# Designing a minibinder against ribosomal protein bL25

How can a small helical protein cover a surface where greasy and charged side chains sit side by side? That is the problem posed by the large ribosomal subunit protein bL25 from Rhodospirillum rubrum. The strands and loops of this site present aromatic and aliphatic groups among acids and arginines. Burying the first kind is generally favorable, while burying the second costs energy unless a polar partner replaces the displaced water.

Target sequence: MSDIGTLSAKGRDRAGKGAARATRREGQVPAVIYGGRQDPVLLSLAPRLIHTEMRKAGFSSRLFDLTVEGGETHRVMVQDVQFHPVTDMPIHVDFLRIGKDTEVTVAIPVHFINETASPGLKRGGVLNVVRHEIEVHGRPDALPDFFEVDLTGAEVGDSIHVGVVKIPEGVRPVIAERDFTICTIAAPSGLKSEEAAAGEAAAAAATPAA

Starting binder, 91 residues: MSREERIRRLVREDEQLRATLMAQLYEFGFDAGDYSEEEQMKIYYSILDRAFERAERNELTPKEIRRFLFENPEIFEEVIEEAEEERRRRQ

The predicted pose of the binder on its target:
């Protein structure tokens, strides 16, 4: 369960062509709230607000109460952030209005746990990640920050499929009809010649990244 | 499926894409109150038709469409001008 974030923004007038460019020249990020069968609300906001929220876990699934200065508060999710290709500054933000019964589709990241309890990884096997995220449908309040994939007992040659992933109530994968692969435990090409040595050294060796 | 039919299907069936297009139109000064729902659907079609044509593609995903339109924002100005001219001729 993610806490509801808070954002503040200023309203933008529809002052004619080029208003979004003027906002960016002032160092602000133009944004819009859409959806909910209401007219779009045009906004500007400080780029630091977006960067701060993007660093937090669960950004993709986080609800925000976005307050327009001198106006209403809107319950939203960040739908898209456009970045400048060179500076990596946010240059536009789309917010989707979230209603009482709104169901959304989001990609939730996967975290792998219990690597030390995987016999395959202990023998020098390699975790091959097929999907880093699982795309799901659900209500915003049911969405997790991440899915955990338990590697306990995983052997070289094993595949871990979405069917074994614990998925909270009210959340369902977009690809529901297939038990698709999340990750595999693969043997490196030189594993046969190193298995005898790794078996003797595995009790003493640190496990480096990569 | 022809490009024209693919575009009609996108406009008809993808509510989120329509919302995104309307939000962008608003940024270019479009006044939705001047146009019926049917007229708005034709405006969405015109935007996508130009995007597919200029991308030289017969298939684009909604994500690719949004990216292309972001990189080619003049399409919105062109479609708004066309719509305003057509409205004036009818009045």
């Amino acid at each position: 369960m993610s806490d509801i974030g808070t954002l503040s923004a200023k309203g933008r007038d529809r002052a004619g062509k080029g208003a979004a460019r003027a906002t960016r020249r002032e160092g602000q990020v133009p944004a819009v709230i859409y959806g909910g069968r209401q007219d779009p609300v045009l906004l500007s906001l400080a780029p630091r607000l977006i960067h701060t929220e993007m660093r937090k876990a669960g950004f993709s699934s986080r609800l925000f109460d976005l307050t327009v200065e001198g106006g209403e508060t809107h319950r939203v999710m960040v739908q898209d952030v456009q970045f400048h290709p060179v500076t990596d500054m946010p240059i536009h933000v789309d917010f989707l209005r979230i209603g009482k019964d709104t169901e959304v589709t989001v990609a939730i990241p996967v975290h792998f746990i219990n690597e030390t309890a995987s016999p395959g990884l202990k023998r020098g096997g390699v975790l091959n990640v097929v999907r880093h995220e699982i795309e799901v449908h659900g209500r915003p309040d049911a969405l997790p920050d991440f899915f955990e994939v338990d590697l306990t007992g995983a052997e070289v040659g094993d595949s871990i499929h979405v069917g074994v992933v614990k998925i909270p109530e009210g959340v369902r994968p977009v690809i529901a009809e297939r038990d698709f692969t999340i990750c595999t435990i693969a043997a490196p090409s030189g594993l046969k010649s190193e298995e005898a040595a790794a078996g003797e050294a595995a009790a003493a060796a640190a496990t480096p990244a990569a | 499926m022809s490009r024209e039919e693919r575009i009609r299907r996108l406009v008809r069936e993808d509510e989120q894409l329509r919302a995104t297009l309307m939000a962008q139109l608003y940024e270019f000064g479009f006044d939705a109150g001047d146009y019926s729902e049917e007229e708005q659907m034709k405006i969405y079609y015109s935007i996508l038709d130009r995007a597919f044509e200029r991308a030289e593609r017969n298939e684009l995903t909604p994500k690719e469409i949004r990216r292309f339109l972001f990189e080619n924002p003049e399409i919105f100005e062109e479609v708004i001008e066309e719509a305003e001219e057509e409205r004036r001729r009818r009045q």

All structures and outcomes here come from a model that predicts structure, and none has been measured in an experiment.

In the starting model, helix 2 of the binder makes most of the contacts. Its A19 and A23 lie against target Y34, its Y26 rests on target R14 and P40, and its E27 forms a salt bridge with target R12. From helix 4, binder F70 covers target Q82, I91 and H92. Each design mutates the current lead, the best binder so far, and is compared with it. Mutated positions always belong to the binder.

Design 1. Mutating Y to E at position 26 makes predicted affinity fall. The tyrosine lies against target R14 and P40, whereas the glutamate variant cannot be placed reliably on the target. A broad ring probably suits the proline and the arginine's stem better than a small charged group does. The starting binder remains the current lead.

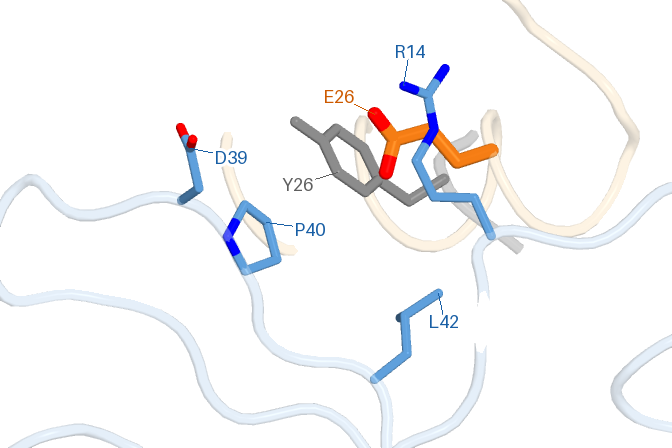
Y to E at position 26, with the old side chain gray, the new one orange, and target R14, D39, P40 and L42 blue. Here and below, any dashes link polar atoms that lie close in one sampled model; only those that persist from model to model count as bonds in the text.

Design 2. This design combines Y to R at position 26, F to Q at position 30, D to W at position 31 and R to Y at position 66, and it scores below the current lead. Before mutation, binder Y26 covers target P40 and binder F30 makes a backbone hydrogen bond to target R14, while the other two residues only graze the target. Afterwards the binding mode is uncertain. Losing the Y26 ring could be enough to explain this, so the other mutations cannot be judged individually.

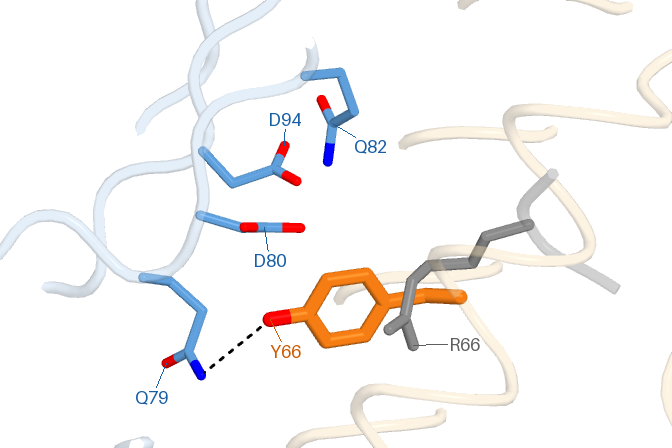
R to Y at position 66, shown with target Q79, D80, Q82 and D94.

Design 3. With M to E at position 22, predicted affinity is essentially unchanged. The methionine, on helix 2, just brushes target P40, and the glutamate brings a negative charge near target D39. New contacts elsewhere, including binder T20 against target Y34 and binder Y26 against target L42, may offset the repulsion. The mutation is not kept.

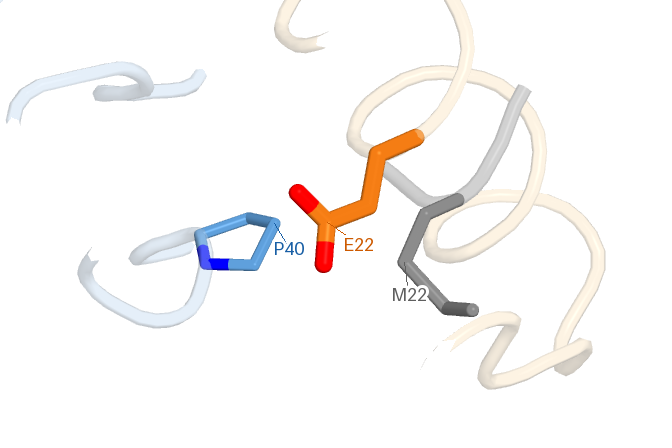
M to E at position 22, beside target P40.

Design 4. Changing R to S at position 67 gives a design that scores level with the current lead. Both side chains make only glancing contact from helix 4 with target Q82, so there seems to be little to lose. A salt bridge appears between binder K63 and target D80 without a clear benefit, and the binder keeps R67.

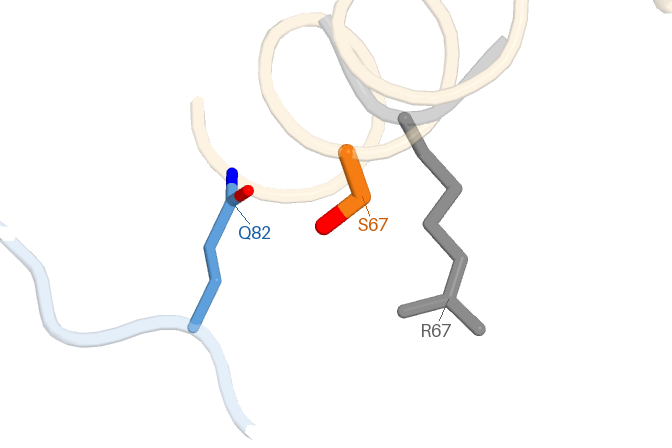
R to S at position 67, beside target Q82.

Design 5. Together, Q to Y at position 16, M to V at position 22, E to Y at position 27 and G to E at position 29 yield a poorer predicted binder. Three of the original residues hardly reach the target, but binder E27 pairs with target R12 and leans on target L42. The variant has no dependable docking geometry. The lost charge pair is a plausible cause, although these mutations are not tested separately.

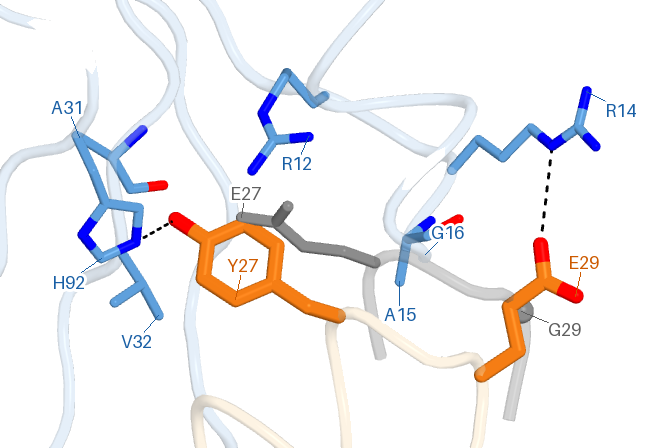
E to Y at position 27 and G to E at position 29, with target residues including R12, R14, A15 and H92.

Design 6. With E to W at position 15, A to F at position 19, Y to R at position 26 and F to W at position 30, the modelled interface deteriorates. Binder E15 has no consistent partner in the current lead, but the others engage target Y34, P40 and R14. Their replacements leave the complex poorly defined. Crowding at target Y34 and another loss of the Y26 ring are both possible explanations, and the set is discarded.

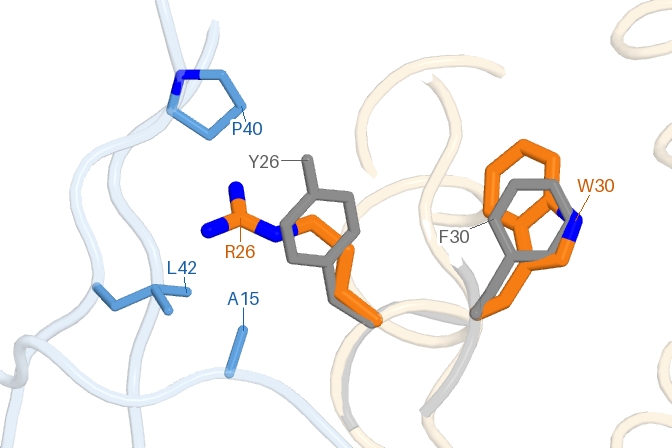
Y to R at position 26 and F to W at position 30 near target A15, P40 and L42, with the old binder overlaid on the new pose.

Design 7. Mutating F to R at position 70 makes predicted affinity rise. The phenylalanine lies across target Q82, I91 and H92. Arginine gives up I91 but keeps the other two, adding a hydrogen bond to target H92 and a salt bridge with target D94. Its long stem apparently preserves enough packing while its charged tip satisfies polar groups that a phenyl ring cannot. This design becomes the current lead.

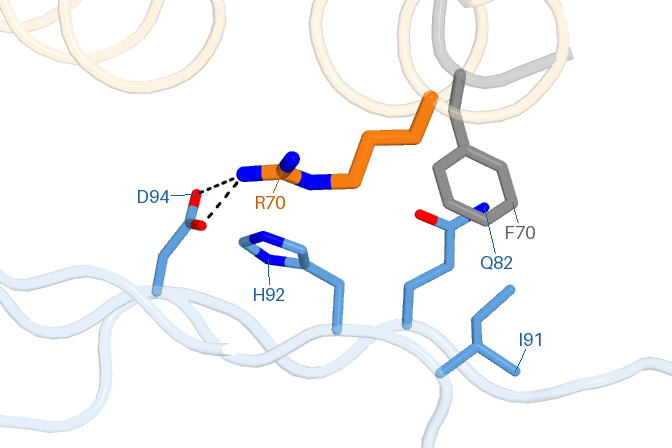
F to R at position 70, among target Q82, I91, H92 and D94.

Design 8. A to H at position 19 leaves the design about equal by the score. The alanine sits against target Y34, whereas the histidine meets target G35 and the binder shifts. Binder R6 and R9 gain salt bridges with target E177, while binder M22 leaves target P40. This looks like an even exchange of contacts, and the alanine stays.

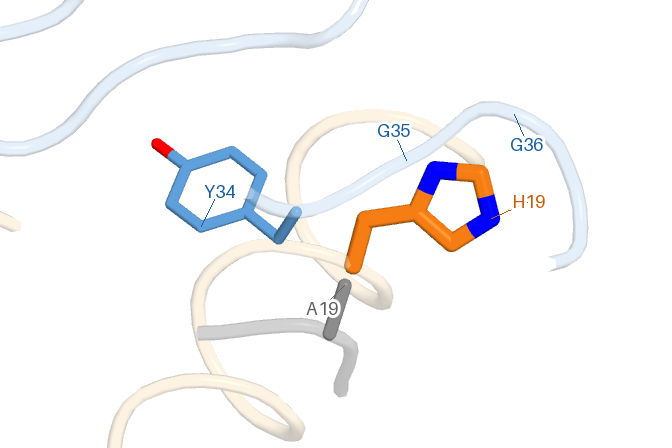
A to H at position 19, with target Y34, G35 and G36.

Design 9. The design carrying A to I at position 23 is inferior by the score. The alanine's methyl group nestles among target V32, Y34 and P40, and with isoleucine the model finds no convincing fit. Although the surroundings are hydrophobic, a larger branched side chain probably holds helix 2 away from them. A greasy patch does not always have room for more bulk.

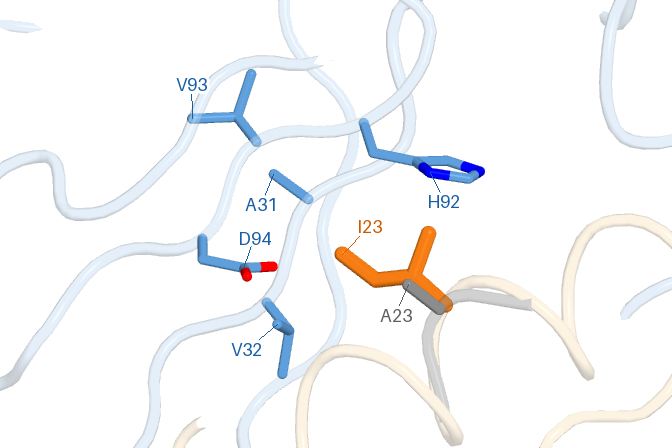
A to I at position 23 with target A31, V32, H92, V93 and D94, the old binder superimposed on the new pose.

Design 10. Predicted affinity falls with Y to M at position 26. In the current lead, this tyrosine touches target R14, D39 and P40 and hydrogen bonds to D39. The methionine variant has an uncertain placement. Hydrophobicity alone therefore seems insufficient, and the flat ring, its hydroxyl or both may matter.

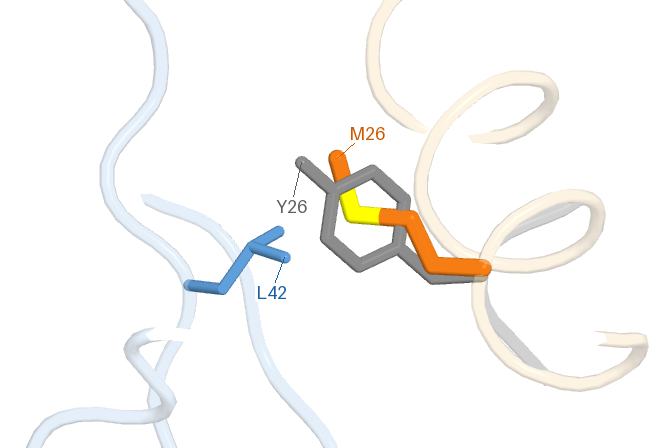
Y to M at position 26 near target L42, with the old binder laid over the new pose.

Design 11. After E to S at position 27, the modelled interface deteriorates sharply. The glutamate forms a salt bridge with target R12, and it both touches and hydrogen bonds to target H92. With serine, no trustworthy arrangement emerges. Serine is uncharged and probably too short to link these two partners, which points to binder E27 as an anchor.

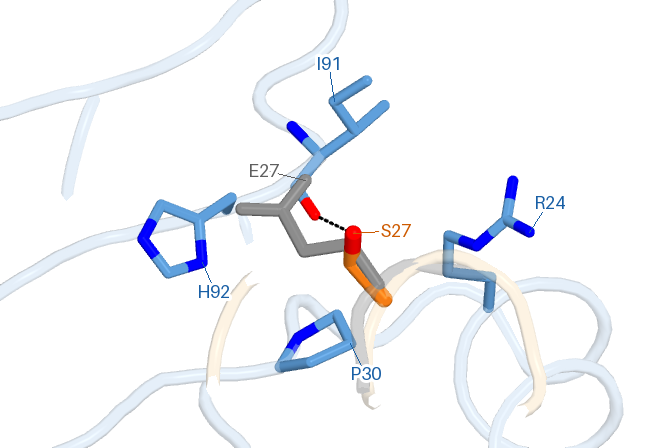
E to S at position 27 with target R24, P30, I91 and H92, the old binder overlaid on the new pose.

Design 12. Combining M to P at position 1, D to R at position 14, F to Y at position 28 and R to F at position 70 gives what is probably a poorer predicted binder. Position 1 has no steady partner either way. Binder R14 gains a salt bridge with target E135, and binder Y28 meets target K17. However, F70 lacks the arginine's bonds to target H92 and D94, and as the binder shifts, its M22 loses target P40 and its A23 loses target Y34. The new contacts may not repay these central losses, and the current lead stands.

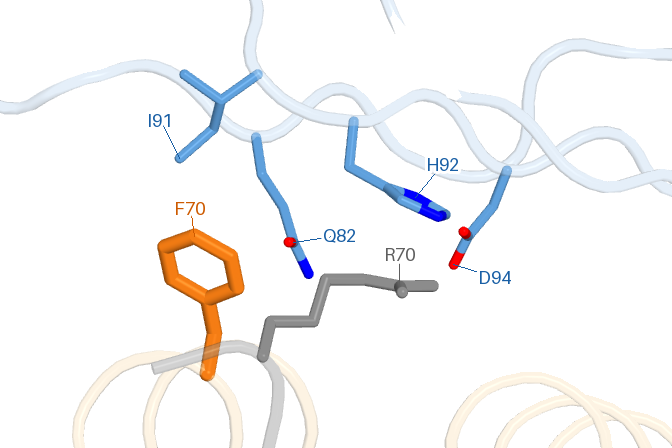
R to F at position 70, among target Q82, I91, H92 and D94.

Design 13. With F to R at position 28, the design scores below the current lead. The phenylalanine, at the end of helix 2, only skims target G16, yet the arginine variant cannot be docked with confidence. The contacts do not explain this result.

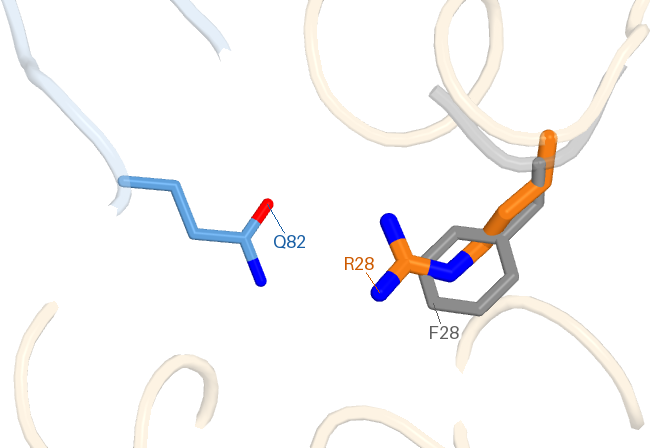
F to R at position 28 near target Q82, with the old binder superimposed on the new pose.

Design 14. Mutating R to T at position 70 makes predicted affinity fall. Threonine hydrogen bonds to target Q82 but loses the arginine's contacts with target H92 and D94. The binder also moves, taking its M22 off target P40 and its A23 off target Y34. Being polar is apparently not enough here, and the arginine's reach and charge are the likely difference. R70 is retained.

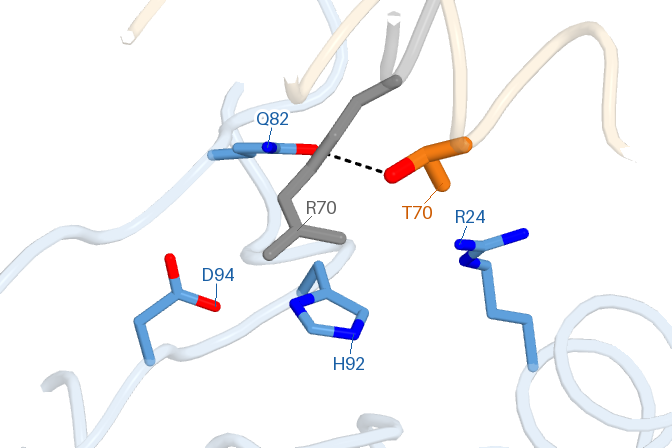
R to T at position 70, with target R24, Q82, H92 and D94.

Design 15. Y to E at position 26, now in a binder carrying R70, scores far below the current lead. The tyrosine packs against target R14, D39 and P40, while the glutamate variant has no well-defined position. The mutation removes the ring and replaces a hydrogen bond donor to target D39 with a like charge, which may explain why it fares worse than methionine.

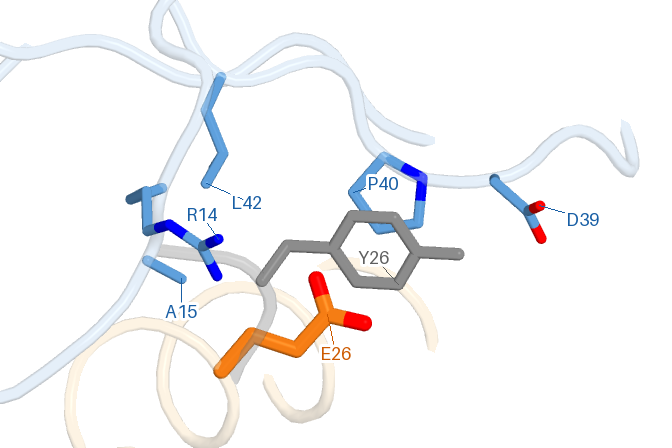
Y to E at position 26, with target R14, A15, D39, P40 and L42.

Design 16. With D to W at position 31, the modelled interface improves greatly. The aspartate, in the loop after helix 2, scarcely reaches target R14. Tryptophan lies against target D39 and P40, plausibly extending the surface that binder Y26 covers while removing an acid from the neighborhood. Elsewhere, binder E27 gains a backbone hydrogen bond with target G16, and binder R66 and R67 pair with target D94 and D80, respectively. This becomes the current lead. The same mutation is part of design 2, a reminder that a losing combination can contain a useful change.

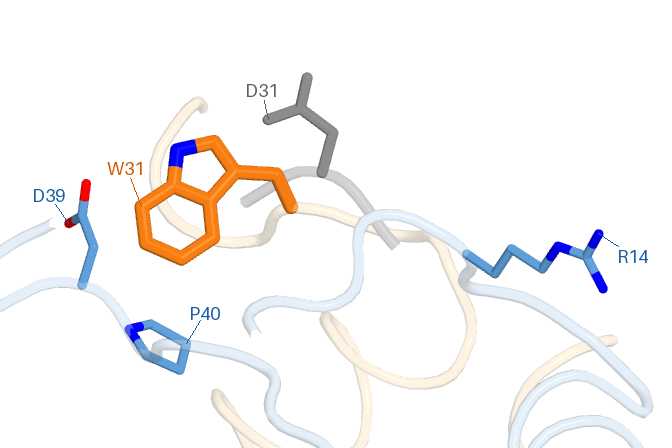
D to W at position 31, beside target R14, D39 and P40.

Design 17. Together, T to M at position 20, Q to R at position 24, P to L at position 62 and R to F at position 70 yield a far better predicted binder. Methionine keeps the threonine's contact with target Y34, offering a longer nonpolar chain, and the leucine only brushes target T105 and E135. Binder Q24 has no regular partner, but its replacement forms a salt bridge with target D94. Binder F70 gives up that same bridge and again covers target Q82, I91 and H92. A reasonable inference is that the binder's R24 takes over the charge pairing, freeing position 70 for aromatic packing, though no mutation is isolated. Binder R66 and R67 lose their bridges to target D94 and D80. All four mutations are carried forward.

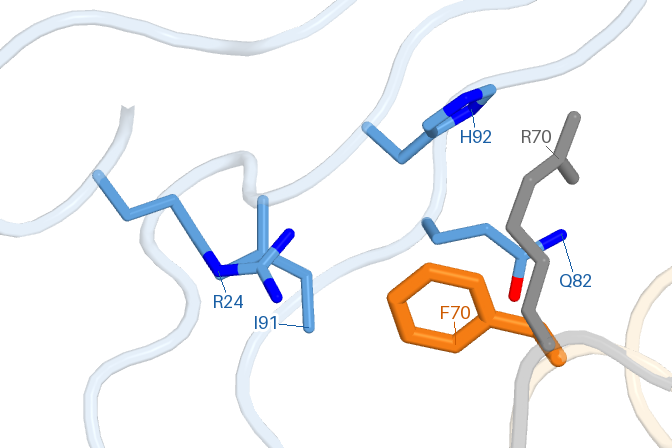
R to F at position 70 with target R24, Q82, I91 and H92, the old binder laid over the new pose.

Design 18. M to E at position 22, made in this new background, leaves predicted affinity about where it is. Both side chains rest on target P40, but glutamate again approaches the like charge of target D39. Binder R66 switches its salt bridge from target D80 to D94, and binder K63 loses its bridge to target E133. The position seems tolerant of this swap, and the methionine stays.

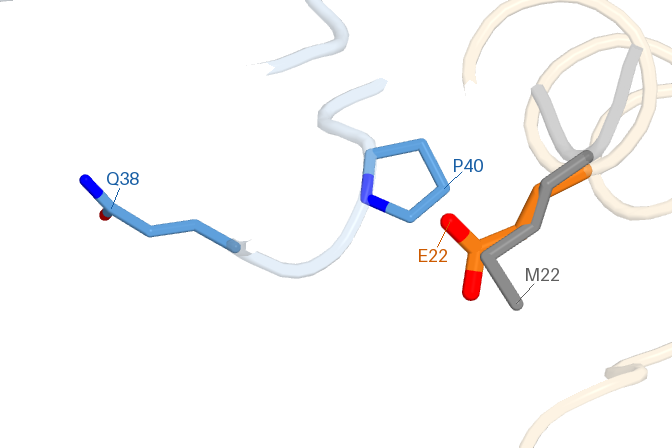
M to E at position 22, beside target Q38 and P40.

The best binder overall is design 17, which scores far above the start and has a confidently predicted interface. It differs from the starting binder by M20, R24, W31 and L62, with position 70 back at phenylalanine.

Final sequence: MSREERIRRLVREDEQLRAMLMARLYEFGFWAGDYSEEEQMKIYYSILDRAFERAERNELTLKEIRRFLFENPEIFEEVIEEAEEERRRRQ

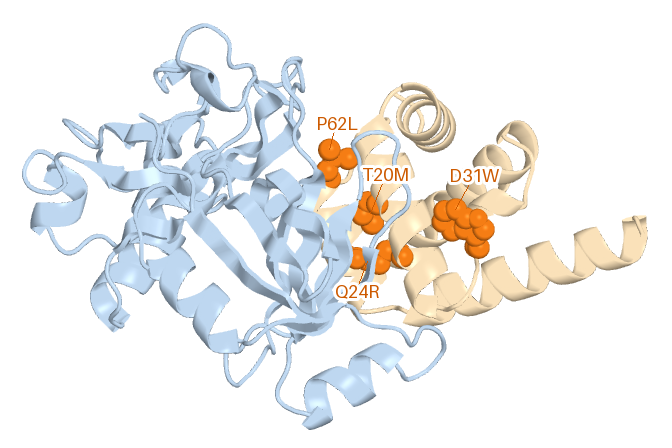
The whole final complex, with the target pale blue, the binder pale orange and side chains that differ from the start as orange spheres.

The predictions favor a binder whose helix 2 lies close against target V32, Y34 and P40, with a small alanine at position 23 and with binder A19 and M20 on the target's tyrosine. They favor aromatic rings around target P40, supplied by tyrosine at position 26 and tryptophan at position 31. They also favor matched charges: glutamate at position 27 for target R12 and H92, and an arginine that reaches target D94. That arginine can sit at position 70, or at position 24 with phenylalanine at 70 covering target Q82, I91 and H92, as in the best design. Positions 22 and 67 appear less demanding. The changes to avoid, by these predictions, are branched bulk at position 23, loss of the ring at 26, loss of the acid at 27, arginine at 28 and a short polar side chain at 70.